# A nanobody interface with ribosomal protein uS15

Target, small ribosomal subunit protein uS15 from Dehalococcoides mccartyi: MDKQEKSLIINEFKKSENDTGSTEVQVALLTARIHQLTTHMIANKHDFHTKRSLLTLVGRRRRLLSYMRNNNGAGYQELIANLGLRK

Starting binder, a nanobody (VHH): EVQLVESGGGLVQPGGSLRLSCAASGFVFYIFDMSWVRQAPGKGLEWIGRIDTGGSTYYNPSLKSLVTISRDNSKNTLYLQMNSLRAEDTATYYCARGGFTGGPLGYWGQGTTVTVSS

The two are predicted to dock like this:
């Protein structure tokens, strides 16, 4: 994921001017990286290292979303609607 | 700044087909659901459908046989293919970022007008 894309994501999801690590920012950055790795996997089906990385990122995103759902239900609903994430 | 610009509208005969485009800029297109909605003259908004980030599509049941939504993430472009158009499909068509059923449509374009008439 290039620097410009990362900046666009951070700026859109940050909670304050200096926020680069909020749960919303982390979920959005993970979502972008998951899509990039998924695209790579379609082209390179036997790349075990990329598959392992993808599964790791999906697990991390799931845990962050579960944390949000339990601690900020309204924020969780807004984030999943924006990013097309269900459940 | 987030921008969505619809194009491809115009006059078409009944039974005809038309493909609308929506050019997106100012955000990372491929991480968002995208939606199409329309508004006929003097009517409320009607949801057409949604396409998620994985390419799965969800349609208004009354329109499902007439429309196909697609996206090209390399071109930051959302598409609406409409077939077998009828006079009742005359409307302004809008693209929107996000899932219509999942929350408010925060960003949408100025629209492109489709007129279906003899």
């Amino acid at each position: 994921m290039d620097k410009q894309e990362k900046s666009l994501i951070i700026n859109e999801f940050k909670k304050s001017e200096n926020d680069t690590g909020s749960t919303e920012v982390q979920v959005a950055l993970l979502t972008a990286r998951i899509h990039q790795l998924t695209t790579h996997m379609i082209a390179n089906k036997h790349d075990f290292h990329t598959k392992r990385s993808l599964l790791t990122l999906v697990g991390r995103r799931r845990r962050l979303l579960s944390y949000m759902r339990n601690n900020n239900g309204a924020g969780y609903q807004e984030l999943i609607a924006n990013l097309g994430l269900r459940k | 700044e987030v921008q969505l610009v619809e194009s491809g509208g115009g006059l078409v005969q009944p039974g005809g087909s038309l493909r609308l485009s929506c050019a997106a800029s100012g955000f990372v297109f491929y991480i968002f659901d995208m939606s199409w909605v329309r508004q006929a003259p003097g009517k409320g908004l009607e949801w057409i459908g949604r396409i998620d980030t994985g390419g799965s599509t969800y349609y208004n049941p009354s329109l499902k046989s007439l429309v196909t939504i697609s996206r090209d993430n390399s071109k930051n472009t959302l598409y609406l293919q409409m077939n077998s158009l009828r006079a009742e499909d005359t409307a302004t068509y809008y693209c929107a970022r996000g899932g219509f059923t999942g929350g408010p449509l925060g960003y949408w374009g100025q629209g492109t007008t489709v007129t279906v008439s003899s």

The site is mostly helical and draws on target residues E5 to F13, E24 to Q36 and M68 to L83, plus the loop from G84 to R86. Numbering is sequential along each chain, with no antibody scheme, and every substitution is in the binder. All structures and outcomes here are computational predictions, with nothing measured.

Each round is compared with the baseline, the best design so far, and its substitutions are kept only if it ranks better.

## CDR1 and the edge of CDR3

Q: Round 1 combines V28I in CDR1 with Y107P in CDR3. What happens?

A: The modelled interface deteriorates sharply, and no reliable pose emerges. In the baseline, V28 rests against target E5, L8 and I9, while Y107 only grazes target E12. Isoleucine may crowd a snug site, or proline may distort the loop, but the two effects cannot be separated.

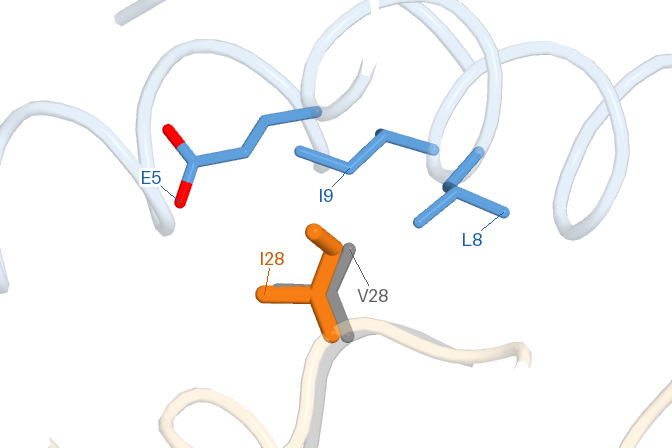
V28I beside target E5, L8 and I9, with the old side chain gray, the new one orange and target residues blue. The close-ups each come from a single predicted structure, whose polar contacts are dashed; only those that persist from model to model count as bonds in the text.

Q: What does G99A in CDR3 do on its own in round 2?

A: It is predicted to be neutral, so the baseline stands. Glycine brushes target A81, and alanine brushes both A81 and R86. The added methyl group appears to find little to hold.

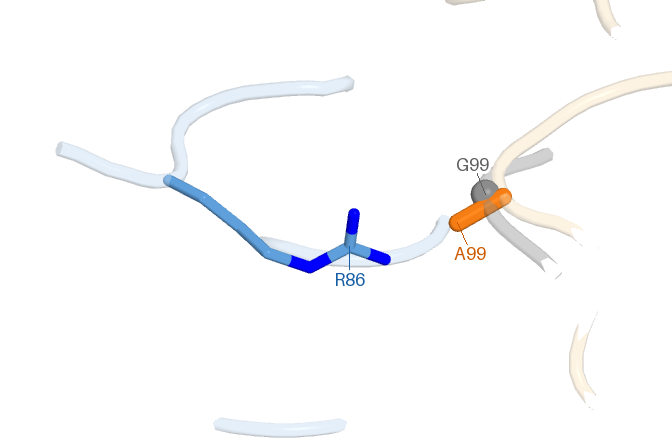
G99A with target R86.

Q: Round 3 joins G99A to Y30L in CDR1 and G54S in CDR2. How does it rank?

A: Far worse, with no dependable pose. Baseline Y30 hydrogen-bonds to target E5 and Q36 and lies against E5, A32 and H35, and a leucine side chain cannot make those bonds. Since G99A alone is neutral and G54 has no lasting contact, Y30L is the likeliest cause, though it is not isolated.

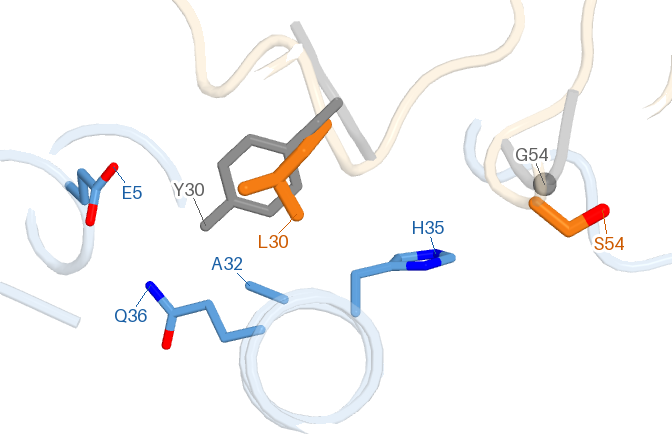
Y30L and G54S with target E5, A32, H35 and Q36.

Q: Round 4 makes the single substitution Y30F. What follows?

A: It is predicted to be deleterious, and the pose becomes uncertain. Phenylalanine keeps the ring and lacks only the hydroxyl. This suggests that tyrosine's hydrogen bonds to target E5 and Q36 help to position CDR1.

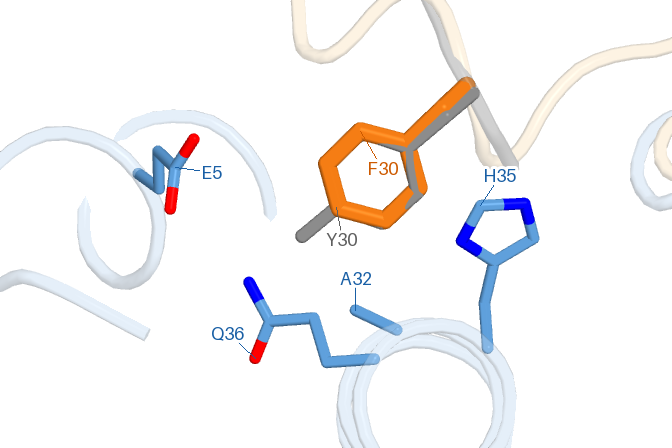
Y30F with target E5, A32, H35 and Q36.

Q: How does D33A in CDR1 fare in round 5?

A: The modelled interface improves greatly, and this becomes the baseline. D33 sits against target G84, whereas A33 forms a backbone-to-backbone hydrogen bond with target N82. Binder D52 now meets target G84, and binder F32 leaves target L83. Because the new bond uses only main-chain atoms, the benefit probably comes from removing a charged group that is costly to bury, letting the backbones approach.

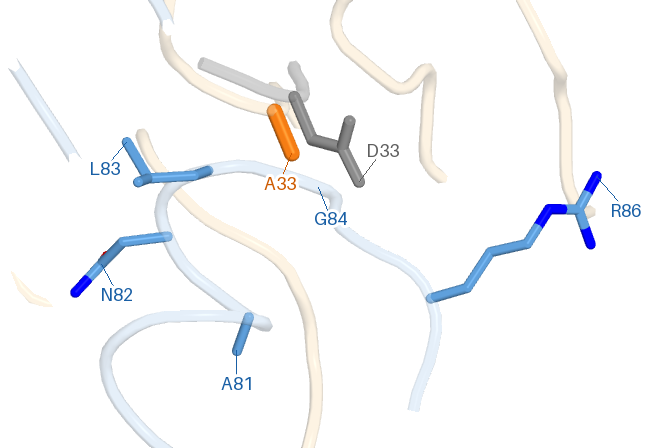
D33A with target A81 to G84 and R86.

## CDR3 and its CDR1 neighbours

Q: Round 6 changes three consecutive CDR3 residues with G99A, F100Y and T101G. What is the result?

A: The set is predicted to stabilize the complex, and all three are carried forward. F100 has no persistent contact, but Y100 nestles among target F13, E24, G75, E78 and L79, hydrogen-bonds to E24, and bonds to N82 through its backbone. Position 99 trades a backbone bond with target A81 for one to N82, and the G101 backbone bonds to target E78. Tyrosine plausibly suits this partly oily, partly acidic pocket, although its neighbours may share the credit by reshaping the loop.

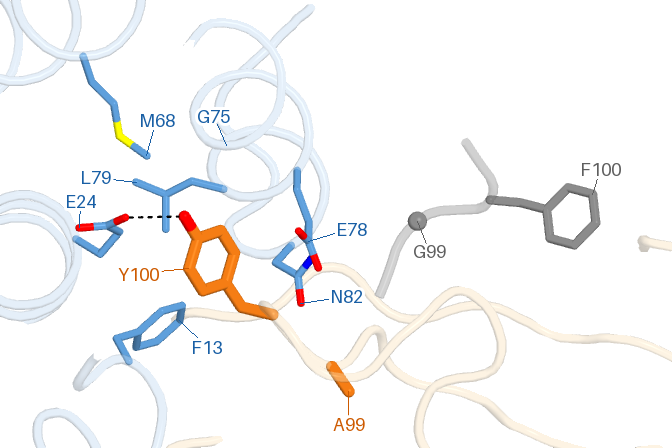
F100Y and G99A, with the old binder laid onto the new pose, among target F13, E24, G75, E78, L79 and N82.

Q: Round 7 tries F27K and I31V in CDR1, with A99I. How does the interface respond?

A: The design ranks far worse. I31 touches target I9, T31, A32 and L83, while the shorter valine reaches only A32. K27 gains a salt bridge to target D2 and a hydrogen bond to Q4, but binder Y30 loses its hold on target E5. I99 keeps its backbone bond to target N82, while Y100 loses its own. The new polar contacts apparently cannot repay the losses at the centre.

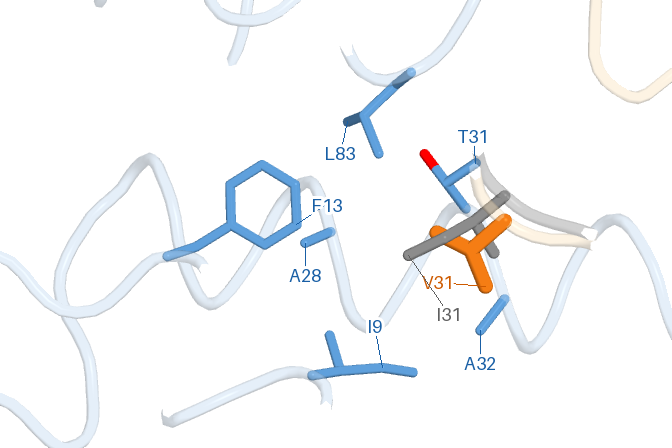
I31V with target I9, F13, A28, T31, A32 and L83.

Q: What comes of G26D in CDR1 and G102S in CDR3 in round 8?

A: The modelled interface is essentially unchanged, and neither is kept. Before and after, position 26 only skims target L8 and position 102 skims target E78, as expected for tolerant positions at the rim.

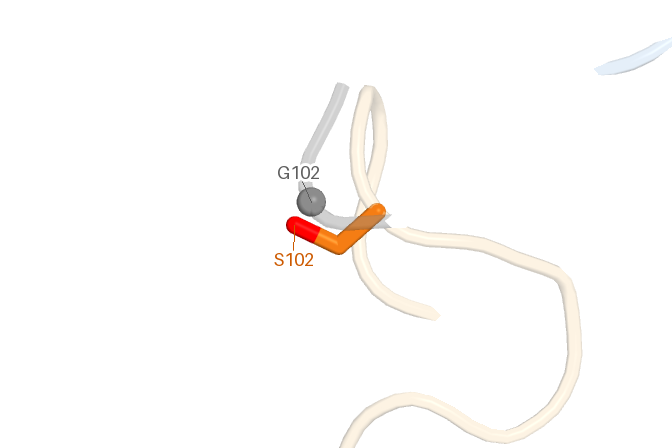
G102S, with no target residue near enough to be drawn.

Q: Round 9 introduces V28K, A99R and G101N. What is predicted?

A: The trio is predicted to destabilize the complex severely, leaving no trustworthy pose. Lysine puts a charge where valine meets the hydrophobic target residues L8 and I9. The other two enlarge residues whose backbones bond to target N82 and E78. Any of these could be responsible.

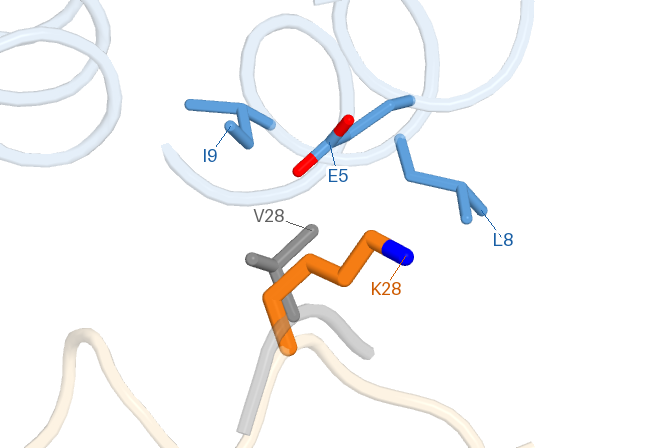
V28K with target E5, L8 and I9.

Q: How do A99N and Y100K perform in round 10?

A: They rank worse. K100 finds no steady partner, giving up tyrosine's pocket contacts, and G101 loses its bond to target E78. The loop seems to settle differently: N99 bonds to the backbone of target A81, P104 meets target E78, and L105 meets target F13 and N82. These gains appear insufficient to compensate.

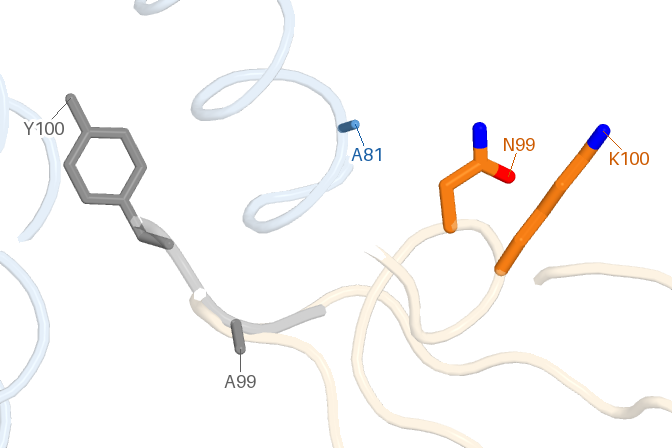
Y100K and A99N near target A81, with the old binder laid onto the new pose.

Q: Round 11 brings together F27H and F32S in CDR1 and R97K in CDR3. What is their effect?

A: The modelled interface deteriorates. K97 preserves the salt bridge to target E12, and position 27 stays peripheral. The clearest change is at binder position 32, where a ring lying against target E12 and F13 gives way to a serine that scarcely reaches N82. Lost aromatic packing is the likely explanation.

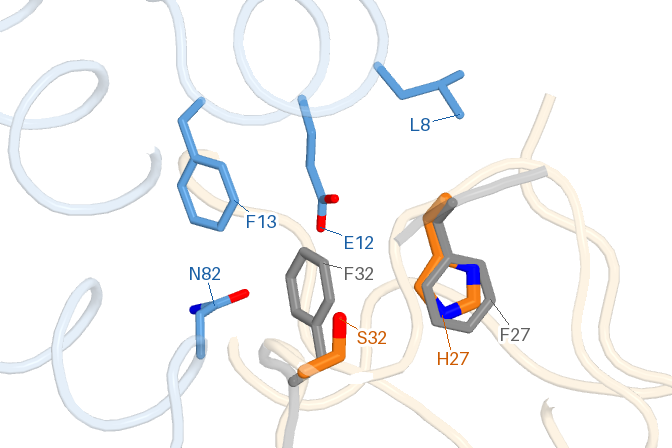
F32S and F27H with target L8, E12, F13 and N82.

Q: Where does round 12, with Y100R and G102R, rank?

A: About level with the baseline, which is retained. R100 gives up most of tyrosine's contacts but hydrogen-bonds to the backbone of target F13 and K14 and leans on K15 and E78. These contacts may offset the losses, which include A99's bond to target N82, and the approach of binder R50 to the like-charged target R86. R102 hardly engages target E78.

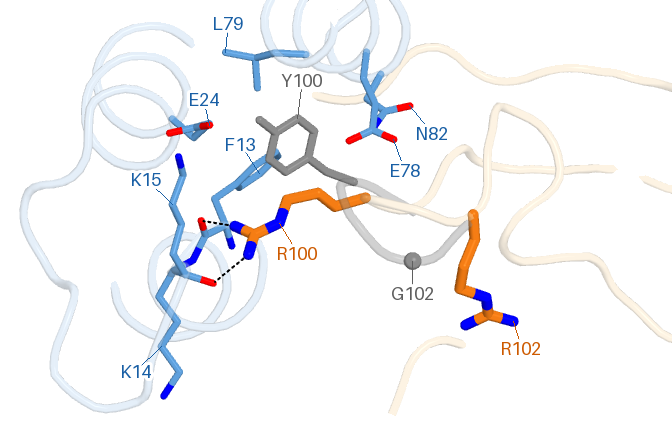
Y100R and G102R with target F13, K14, K15, E24 and E78.

## CDR2 and the flanking loops

Q: Round 13 pairs A33S with T53W in CDR2. What happens?

A: The pair is predicted to be deleterious. S33 keeps the backbone bond with target N82, and W53 reaches target H35, where threonine only brushes L83 and G84. However, A99 loses its bond to target N82. Added polarity at 33 or bulk at 53 may disturb the fit.

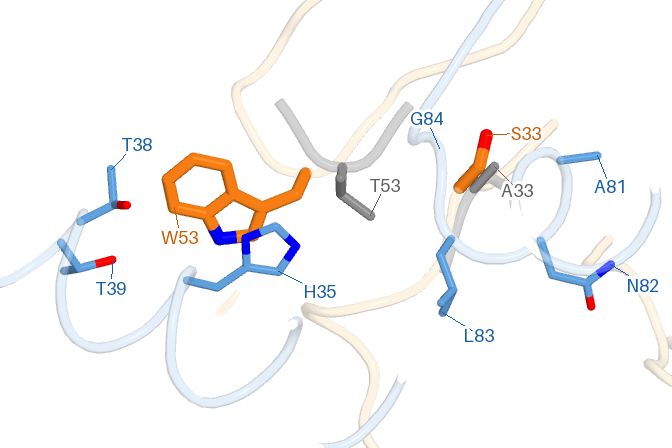
A33S and T53W with target H35, T38, T39 and A81 to G84.

Q: What do G54D in CDR2 and P104G in CDR3 do in round 14?

A: Together they are predicted to be beneficial, and both enter the baseline. D54 makes no stable contact, and G104 only just reaches target E78. The gains lie elsewhere: Y100 adds a hydrogen bond to the backbone of target G75, and the G103 backbone bonds to target E78. Replacing rigid proline with flexible glycine may let CDR3 settle closer, though a contribution from D54 cannot be excluded.

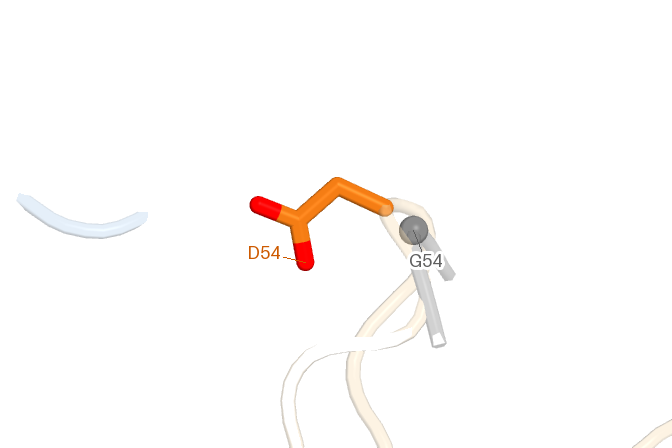
G54D, with no target residue close enough to appear.

## CDR3 and the surface around target E12 and F13

Q: Round 15 makes F32T and R97Y. How does it compare?

A: The modelled interface deteriorates greatly. T32 loses the ring's packing against target E12 and F13, and uncharged Y97 cannot form the salt bridge to E12. Y100 also loses its bonds to target G75 and N82, although the G98 backbone picks up N82. Removing two neighbouring supports probably loosens the whole patch.

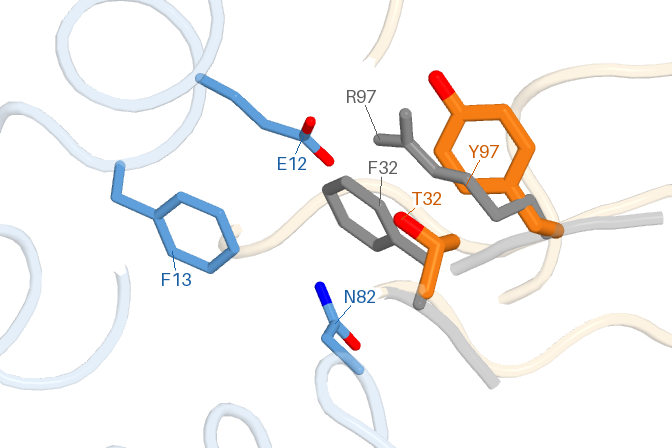
F32T and R97Y with target E12, F13 and N82.

Q: What is the effect of Y100L alone in round 16?

A: It is predicted to destabilize the complex. Leucine holds none of tyrosine's contacts, and A99 loses its bond to target N82, which binder F32 now touches. Hydrophobicity alone seems inadequate here, consistent with the lack of steady contact for the original F100.

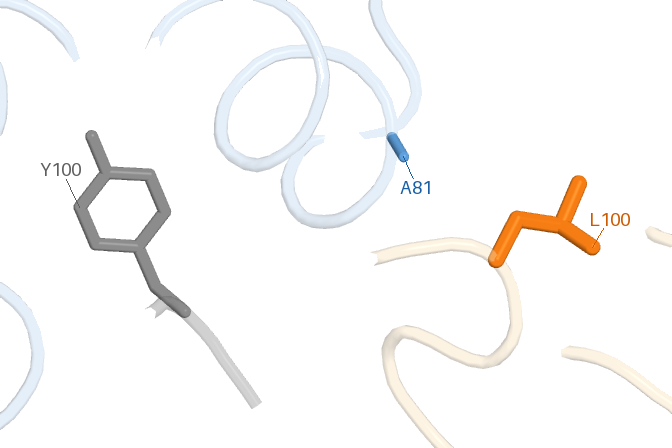
Y100L near target A81, with the old binder laid onto the new pose.

Q: Round 17 combines R97N with A99T. What results?

A: The design ranks far worse. The short, neutral N97 loses the salt bridge to target E12, and T99 rests on target A81 in place of bonding to N82. Y100 loses its packing with target F13 and its bond to E24, and T53 loses a bond to the backbone of target L83. The salt bridge may help to hold CDR3 in place, but A99T could also shift the loop.

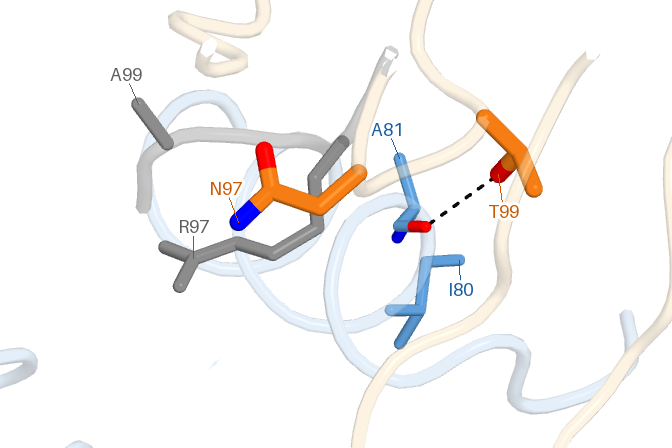
A99T and R97N near target I80 and A81, with the old binder laid onto the new pose.

Q: How does Y100T fare in round 18?

A: It ranks worse, and tyrosine stays. T100 hydrogen-bonds to target E12 and touches E12 and F13, but no longer contacts E24, G75, E78 or L79. Threonine offers a hydroxyl, yet is presumably too short to span the pocket.

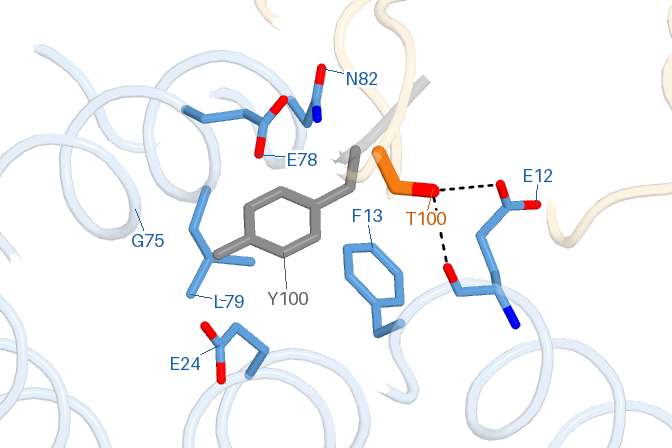
Y100T with target E12, F13, E24, G75, E78 and L79.

## The whole interface

The best design comes from round 14 and ranks far better than the start, with a confidently predicted interface. It carries D33A, G54D, G99A, F100Y, T101G and P104G.

Final sequence: EVQLVESGGGLVQPGGSLRLSCAASGFVFYIFAMSWVRQAPGKGLEWIGRIDTDGSTYYNPSLKSLVTISRDNSKNTLYLQMNSLRAEDTATYYCARGAYGGGGLGYWGQGTTVTVSS

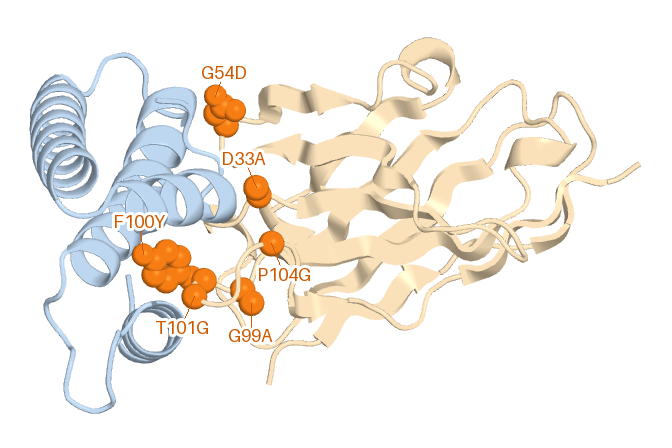
The final complex, with the target pale blue, the binder pale orange and side chains that differ from the start as orange spheres.

In CDR1, the predictions favor hydrophobic V28 and I31 around target I9, an aromatic F32 against target F13, and Y30 with its hydroxyl for the polar patch at target E5 and Q36. At position 33 they strongly prefer alanine to aspartate, with the backbone bonding to target N82. In CDR2, D52 and T53 meet target G84 and L83.

In CDR3, they favor a positive charge at 97 for target E12, and a tyrosine at 100 that both packs and hydrogen-bonds near target E24 and G75. Arginine at 100, tested alongside G102R, ranks similarly through different contacts. Small residues at 99 and 101 to 104 appear to let the loop's backbone reach target N82 and E78.

The predictions disfavor phenylalanine at 30 and leucine or threonine at 100. With less certainty, because these substitutions come in combinations, they also argue against enlarging residue 28, shrinking 31 or 32, adding bulk at 53 and removing the charge at 97.